# Shaping a nanobody against an IcmF C-terminal domain protein

The target is the type VI secretion system IcmF C-terminal domain-containing protein of Arenimonas sp. SCN 70-307.

Target sequence: MLAEAKRIASAFPGTEQASKAARVIPAIQAKVDAFAEIQAQEASARKWTYASSKDELTGKQGYTAWLQSENQIELKFPYQGPQRAQLTIRESPQYGFDVMFSIQRGQLLCSSYDGCSVQVRIDEAPPRRWRAMPPSDHSNETLFLGNERELYRSIRGAKEVRIQAEIYQAGAPTFIFDVSGFEESKFKPKS

Starting nanobody, numbered sequentially: QVQLQESGGGLVQAGGSLRLSCAASGNTFDIYAMGWYRQAPGKEREFVASIRGFVWTDYADSVKGRFTISRDNAKNTVYLQMNSLKPEDTAVYYCAVKLYLGRSRAYYEDYWGQGTQVTVSS

The two are predicted to dock like this:
């Protein structure tokens, strides 16, 4: 569409077709630019992103690092549409250290009382079971992974992490995270 | 406690654009979601857009393709880029933040800004 309009406008100057093509180019270009920005934002979300903040009262720093999975899944009604999972590492001065696994839409199967386990594969090592708990508000889109500091240390030095978790009416899909390039200067939890 | 400061509202002609900003300060470590709601005169407050988990955006059907929500994590600021504005977009726009406290505390807390007026003339 855009390339065709540009060709017509430049190849046949002074024609009615060239004038019509030139008039639509700005709107088509804006749509092309918007799509390219969305694609770049999605690619950036599959790399580590960092945030930090200082508690104004105590002066203590908090840190968060997160990324989305390389792969997408699709779930059945009412959770349709492609989605990626997210891996988040958080050091809250008030609430502690957490490693969280989240999906955008769906129901992660995890007992609020007994918890659950997920399979985690780090690089080429064999997968291990990791204990997990859902949030205390009983929401179904996030799991808090146990042994969180051990898991963080393993992730920090790795290139790839795979997490397999059970999802209501969807079996146990696997999510693949490119965890390479972790920037320790931007995430400094207390040991 | 989270404090929210909206800016960027105003008067604009139909077809125009505005960019709203909402800066969060205070206890911002645990922000799960930031978003925008609006309320036109004589109507109930309605959802416009949100960004949660830092990356997952949702939009009301009436604004899809025209509005874009984004977040600056370094400034704890959420933006709403509003393009192709229509007179029916006229409303007070409210910023909202939801803190997600997780396993160490059992609840969410919602925080609201004071609102910023957007008026779209024909």
């Amino acid at each position: 569409m855009l390339a065709e309009a540009k060709r017509i406008a430049s190849a046949f100057p002074g024609t009615e077709q060239a004038s019509k093509a030139a008039r639509v180019i700005p709107a088509i270009q804006a749509k092309v630019d918007a799509f390219a920005e969305i694609q770049a934002q999605e690619a950036s979300a599959r790399k580590w992103t960092y945030a930090s903040s200082k508690d104004e009262l105590t002066g203590k720093q908090g840190y968060t690092a997160w990324l989305q999975s390389e792969n997408q899944i699709e779930l059945k009604f009412p959770y349709q549409g492609p989605q990626r999972a997210q891996l988040t590492i958080r050091e809250s001065p008030q609430y502690g250290f957490d490693v969280m696994f989240s999906i955008q839409r769906g129901q992660l199967l995890c007992s609020s009382y007994d918890g659950c386990s997920v399979q985690v594969r780090i690089d080429e090592a064999p997968p291990r079971r990791w204990r997990a708990m859902p949030p205390s508000d009983h929401s179904n889109e996030t799991l808090f992974l146990g042994n969180e500091r051990e898991l963080y240390r393993s992730i920090r030095g790795a290139k790839e992490v795979r997490i397999q978790a059970e999802i209501y009416q969807a079996g146990a899909p696997t999510f693949i995270f490119d965890v390479s390039g972790f920037e320790e200067s931007k995430f400094k939890p207390k040991s | 406690q989270v404090q929210l400061q909206e800016s960027g509202g105003g008067l604009v002609q139909a077809g125009g654009s505005l960019r709203l900003s909402c800066a969060a300060s205070g206890n911002t470590f645990d922000i799960y979601a930031m978003g925008w709601y609006r309320q036109a005169p004589g109507k109930e407050r309605e959802f416009v857009a949100s960004i949660r988990g830092f990356v997952w955006t949702d939009y009301a059907d009436s604004v899809k393709g025209r509005f874009t929500i984004s977040r600056d994590n370094a400034k704890n600021t959420v933006y709403l880029q509003m393009n192709s504005l229509k007179p029916e977009d006229t409303a007070v726009y409210y910023c909202a933040v939801k803190l997600y406290l997780g396993r160490s505390r059992a609840y969410y807390e919602d925080y609201w800004g004071q609102g910023t007026q957007v008026t779209v003339s024909s």

Every structure and binding change here is a computer prediction, not a measurement.

## The CDR loops and the target's strands

What happens when the nanobody takes W56→H in CDR2 and R105→M in CDR3?

Prediction: The candidate ranks far worse than the starting design, which remains the current lead. Binder W56 lies against target Q86, S102, I103 and Q104, and binder R105 against target Y95. The candidate cannot be placed reliably, so either loss could be responsible.

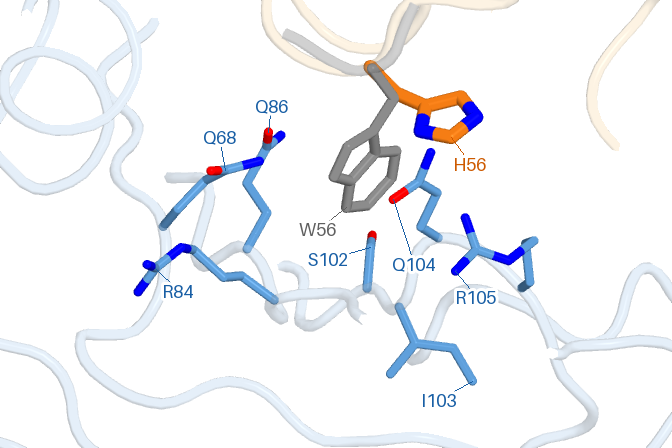
W56→H, laid onto the earlier pose near target Q86, S102, I103 and Q104, with the old side chain gray, the new one orange and target residues blue. Each close-up shows one of several predicted models, with close polar atoms joined by dashes; the text goes by what most predictions agree on, which may be fewer bonds.

How do F29→D and D30→L fare in CDR1?

Prediction: The ranking hardly moves. Binder F29's broad contact with target S53, K54, D55, G62 and P93 gives way to a hydrogen bond to target S92. Leucine at 30 still touches target Y95 but forfeits the salt bridge to target R90. Neither original side chain seems indispensable.

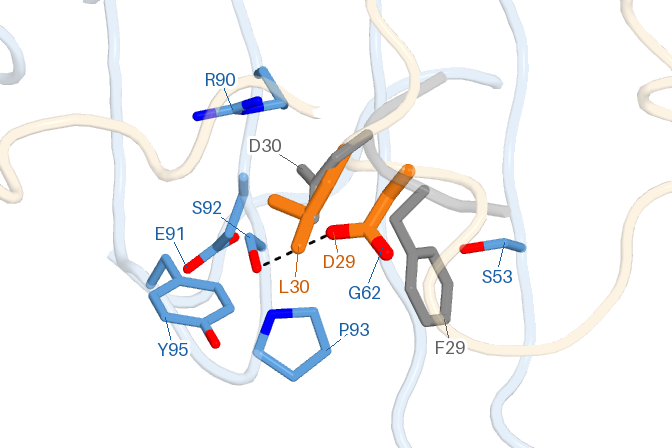
F29→D and D30→L near target S53, R90, S92 and Y95.

What about F29→S with G53→L in CDR2?

Prediction: This pair is predicted to strengthen binding and becomes the current lead. Binder S29 touches target G62, and its backbone hydrogen-bonds to target S53. Binder L53 keeps glycine's backbone bond to target Q86. A small residue may let CDR1 settle against the strand, though leucine could share the credit.

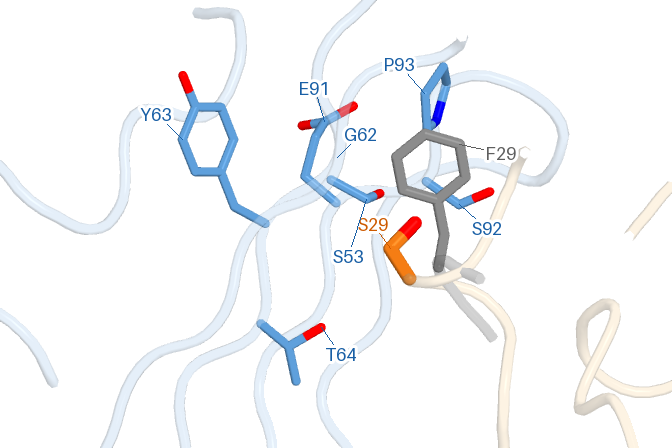
F29→S near target S53, G62 and P93.

What follows from R103→G and A106→G in CDR3?

Prediction: Binding is expected to stay about the same. Binder R103 gives up a salt bridge to target E148 and contact with target M133 and F144. The glycines form backbone-to-backbone hydrogen bonds, 103 with target Y95 and 106 with target S136, which may compensate.

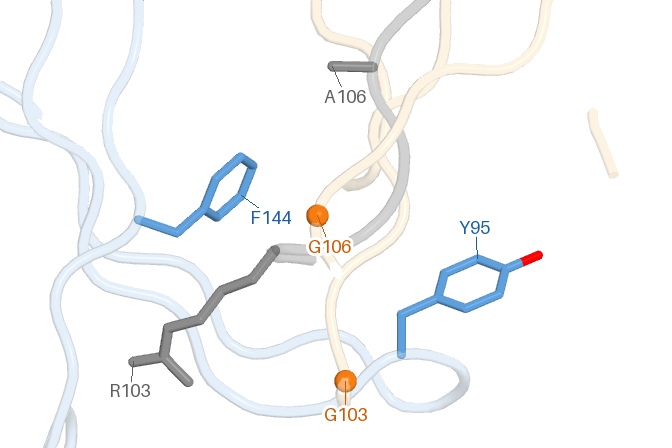
R103→G and A106→G near target Y95 and F144, with the old binder laid onto the new pose.

How does the current lead respond to D30→F and L53→A?

Prediction: It ranks worse. Binder F30 rests against target G62, R90, E91 and S92, but a phenyl ring cannot replace aspartate's salt bridge and hydrogen bond. Binder A53 retains the backbone bond to target Q86. Bulk in a polar site is a possible cause, as is the shorter side chain at 53.

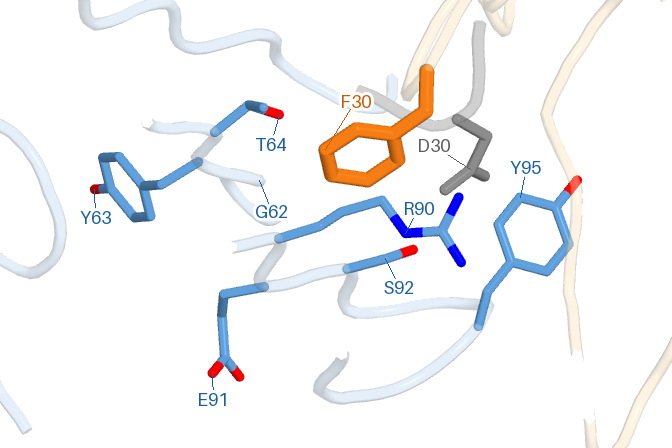
D30→F near target G62, R90, E91 and S92.

And if S29→F is paired with F54→L in CDR2?

Prediction: The candidate is predicted to bind much worse. Phenylalanine at 29 regains contact with target P93 but loses the backbone bond to target S53. Binder F54 spans target T64 and W66, whereas leucine reaches only W66, suggesting that a flat ring covers this strand surface better.

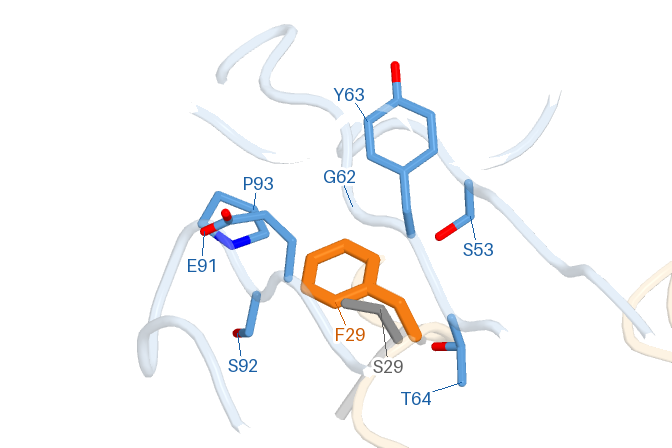
S29→F near target S53, G62 and P93.

What do S29→N and the CDR2 substitution V55→G do?

Prediction: They weaken predicted binding sharply. Binder N29 keeps serine's contacts. Glycine loses valine's light touch on target W66, Q68 and Q86, and binder L53's bond to Q86 disappears. Added flexibility may unsettle CDR2.

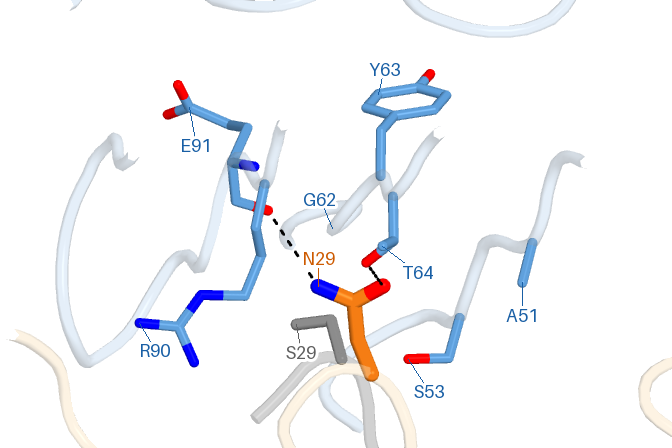
S29→N near target S53, G62 and T64.

How do W56→Q and R103→L compare with the current lead?

Prediction: They rank far worse. No dependable binding arrangement emerges to replace binder W56's contacts around target Q104 or binder R103's salt bridge. Since an earlier candidate tolerates losing that arginine, the missing tryptophan is the likelier cause.

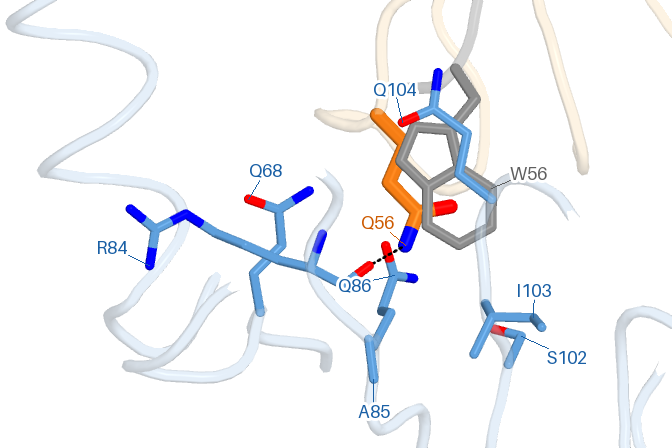
W56→Q near target Q86, S102, I103 and Q104.

## Around target R90, Y95 and S136

What comes of combining D30→S with R103→G?

Prediction: The candidate is predicted to bind far better and becomes the current lead. Binder S30 hydrogen-bonds to target S92 and, through its backbone, to target R90, while binder G103 bonds to the backbone of target Y95. The pose shifts, bringing binder Y32 onto target T142 and binder N27 against Y95.

Both original salt bridges are gone, so a closer fit may matter more here than charge pairing. R103→G brings no gain alongside A106→G, so its value may depend on its partner.

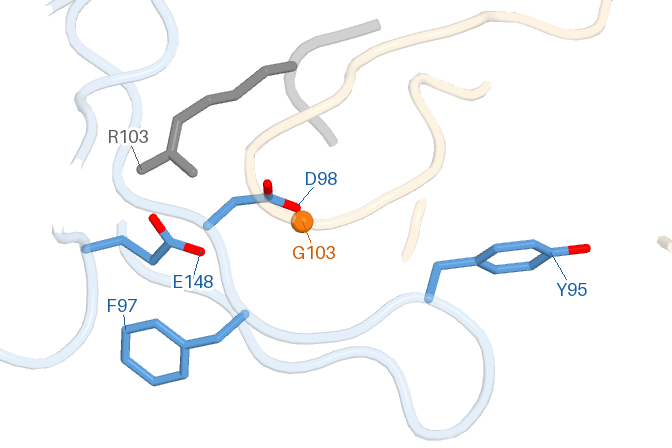
R103→G near target Y95, D98 and E148, with the old binder laid onto the new pose.

What happens with L99→A, Y107→R and D110→Y, all in CDR3?

Prediction: This candidate ranks better and takes over as the current lead. Binder positions 99 and 110 have no lasting target contact before or after. Binder R107 grazes target Y95 as well as S136, which tyrosine already brushed. These contacts do not explain the gain.

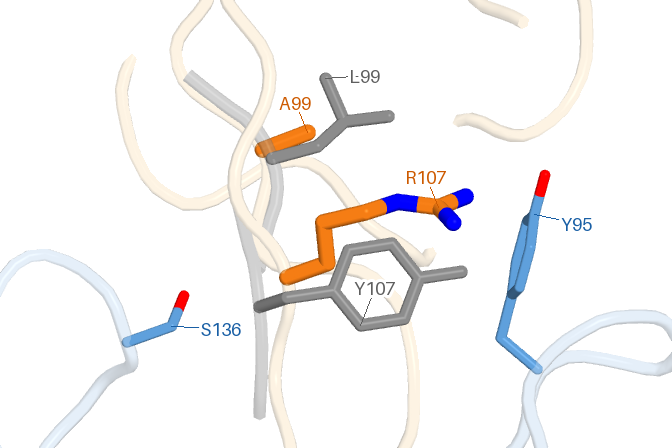
Y107→R and L99→A, with target Y95 and S136.

How does W56→H fare beside the CDR3 substitution Y108→N?

Prediction: Predicted binding weakens greatly. Binder H56 hydrogen-bonds to target S102 and still meets I103 and Q104, but no longer covers Q86. Binder N108 trades tyrosine's contact with target S136 and D137 for a hydrogen bond to S136. The new bonds apparently cannot repay the lost aromatic surface.

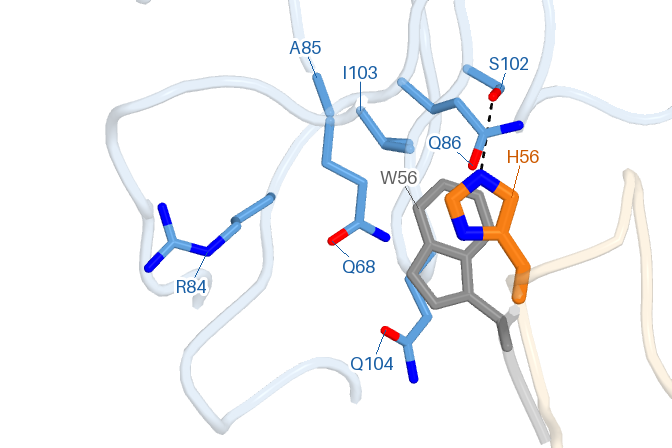
W56→H near target Q86, S102, I103 and Q104.

What about G26→A in CDR1 with L101→E in CDR3?

Prediction: The pair ranks far worse. Binder A26 loses glycine's faint contact with target D55. Binder E101 gives up leucine's contact with target Y95 and hydrogen-bonds to target R90 and S136, while binder N27 also leaves Y95. That ring probably prefers a nonpolar neighbor to a carboxylate.

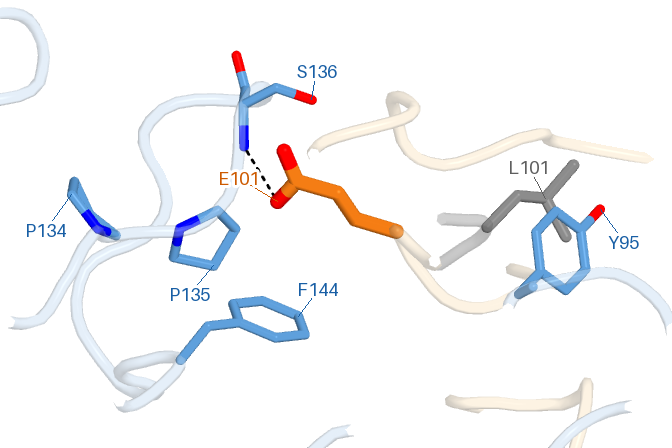
L101→E near target Y95, P135 and S136.

What is the effect of S30→F together with G103→R?

Prediction: The candidate is expected to bind worse. Binder F30 keeps the backbone bond to target R90 and leans on R90 and Y95, but binder N27 loses its bond to target S92. The restored arginine only grazes Y95 and forms no salt bridge. This pose may favor small residues at these positions.

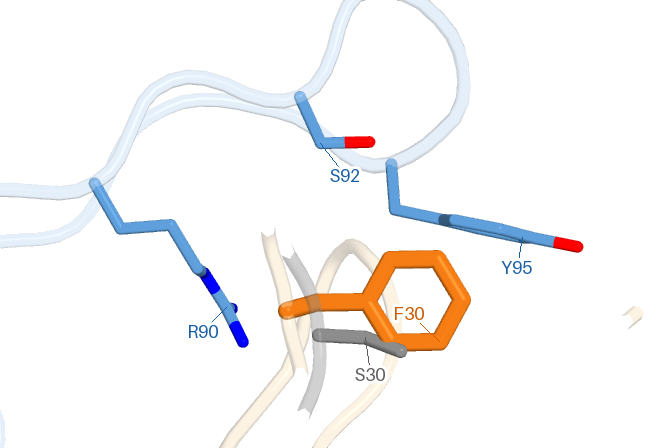
S30→F near target R90, S92 and Y95.

## From the CDR2 contacts across to CDR1

How do R52→H in CDR2 and Y100→R in CDR3 change the picture?

Prediction: The ranking falls steeply. In the current lead, binder R52 hydrogen-bonds to the backbone of target I103 and Q104. Binder Y100 lies against target P135, D137 and F144 and bonds to D137 and R90. The candidate's placement is uncertain, but histidine plausibly lacks the reach, and arginine the ring, for those roles.

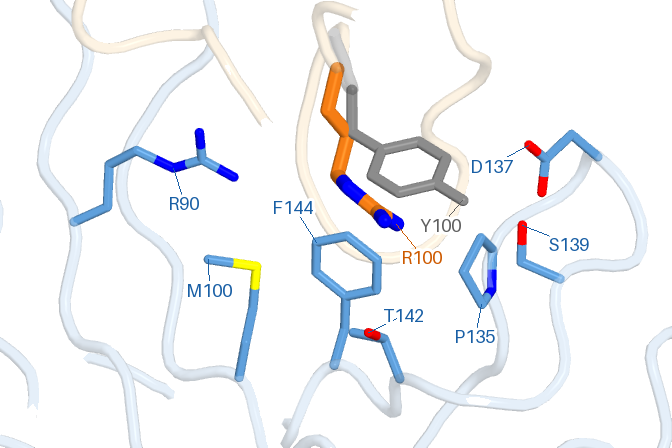
Y100→R near target R90, P135, D137 and F144.

What if S29→Q accompanies W56→H?

Prediction: Much weaker binding is predicted. Binder S29 normally sits by target G62 and R90, and binder W56 beside target Q86 and Q104, but this candidate finds no trustworthy pose. Every candidate lacking W56 ranks far worse, although each carries another substitution too.

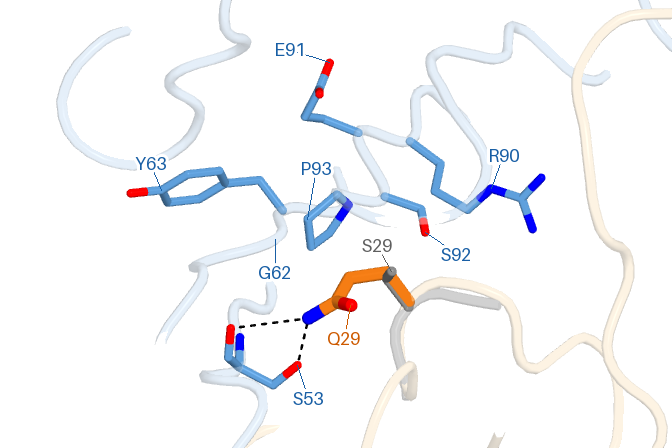
S29→Q near target S53, G62 and R90.

How do N27→D and S30→D fare in CDR1?

Prediction: The candidate ranks about level with the current lead. Binder D27 keeps the bond to target S92 and touches P93 instead of Y95. Binder D30 restores the salt bridge to target R90 but sits near the negative target D98, so attraction and repulsion may cancel.

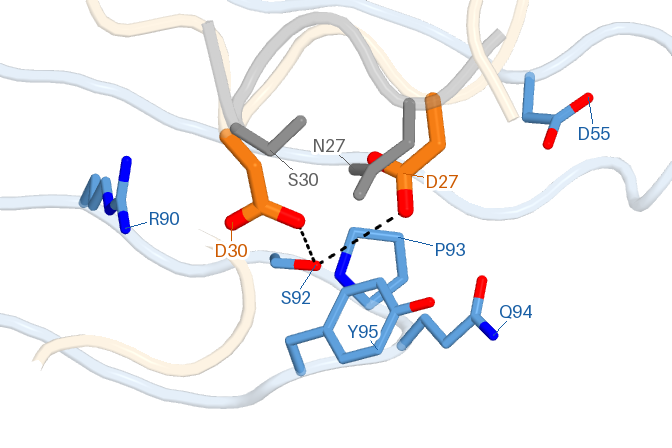
N27→D and S30→D near target R90, S92, P93 and Y95.

What results from Y32→W in CDR1 and F54→I?

Prediction: Together they rank far worse. Binder W32 adds contact with target M100 but loses tyrosine's hydrogen bond to target T142. Binder I54, like leucine, meets target W66 and misses T64, and binder L53's bond to target Q86 goes. The lost hydroxyl and the lost ring could both contribute.

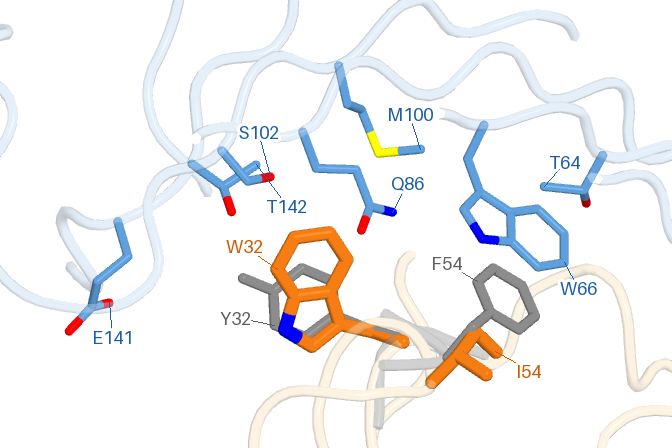
Y32→W and F54→I near target T64, W66, M100 and T142.

And what of L53→A with F54→G?

Prediction: These substitutions are predicted to weaken binding greatly. Binder A53 preserves the backbone bond to target Q86, but binder G54 makes no stable target contact, and binder Y32 no longer rests on target T142. Uncovering target T64 and W66 is a likely cost.

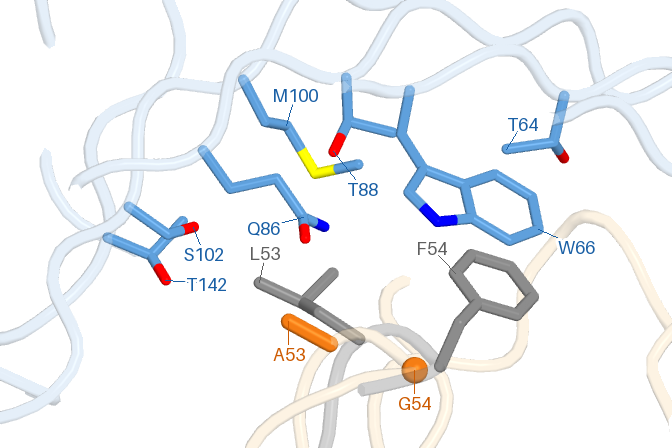
L53→A and F54→G near target T64, W66 and Q86.

## What this target wants

The best design carries F29→S, D30→S, G53→L, L99→A, R103→G, Y107→R and D110→Y. It ranks far better than the start, and its interface is modelled with confidence.

Final nanobody: QVQLQESGGGLVQAGGSLRLSCAASGNTSSIYAMGWYRQAPGKEREFVASIRLFVWTDYADSVKGRFTISRDNAKNTVYLQMNSLKPEDTAVYYCAVKAYLGGSRARYEYYWGQGTQVTVSS

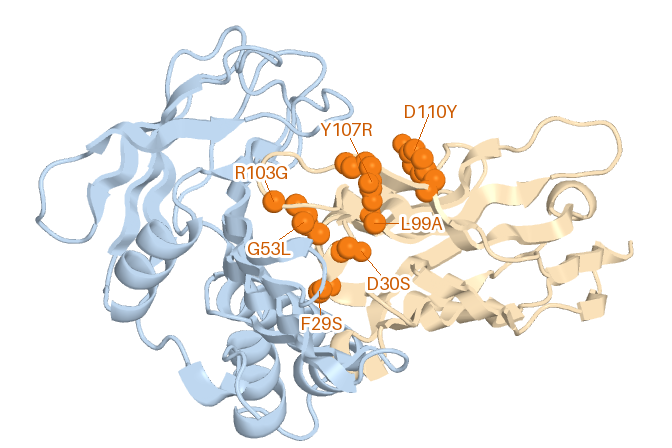
The whole final complex, with the target pale blue, the binder pale orange and the side chains that differ from the start as orange spheres.

Because substitutions always come in groups, each positional preference is an inference. In CDR2, the predictions favor aromatic rings: binder F54 over target T64 and W66, and binder W56 against target Q86 and S102 to Q104. Binder R52 supplies a long hydrogen-bond donor, with L53 and V55 best retained.

In CDR1, they favor small polar residues at binder 29 and 30, near target G62 and R90, although aspartate is tolerated and so is leucine at 30 in the starting context. Binder Y32 offers a hydroxyl to target T142.

In CDR3, they favor binder Y100 and Y108 against the target's P135 to D137 loop, nonpolar L101 beside target Y95, and glycine at 103 when paired with S30. Binder K98 adds a salt bridge to target D137.

The predictions argue against shrinking the interface aromatics, putting phenylalanine at binder 30 or a negative charge at 101, and giving up close packing to gain a hydrogen bond.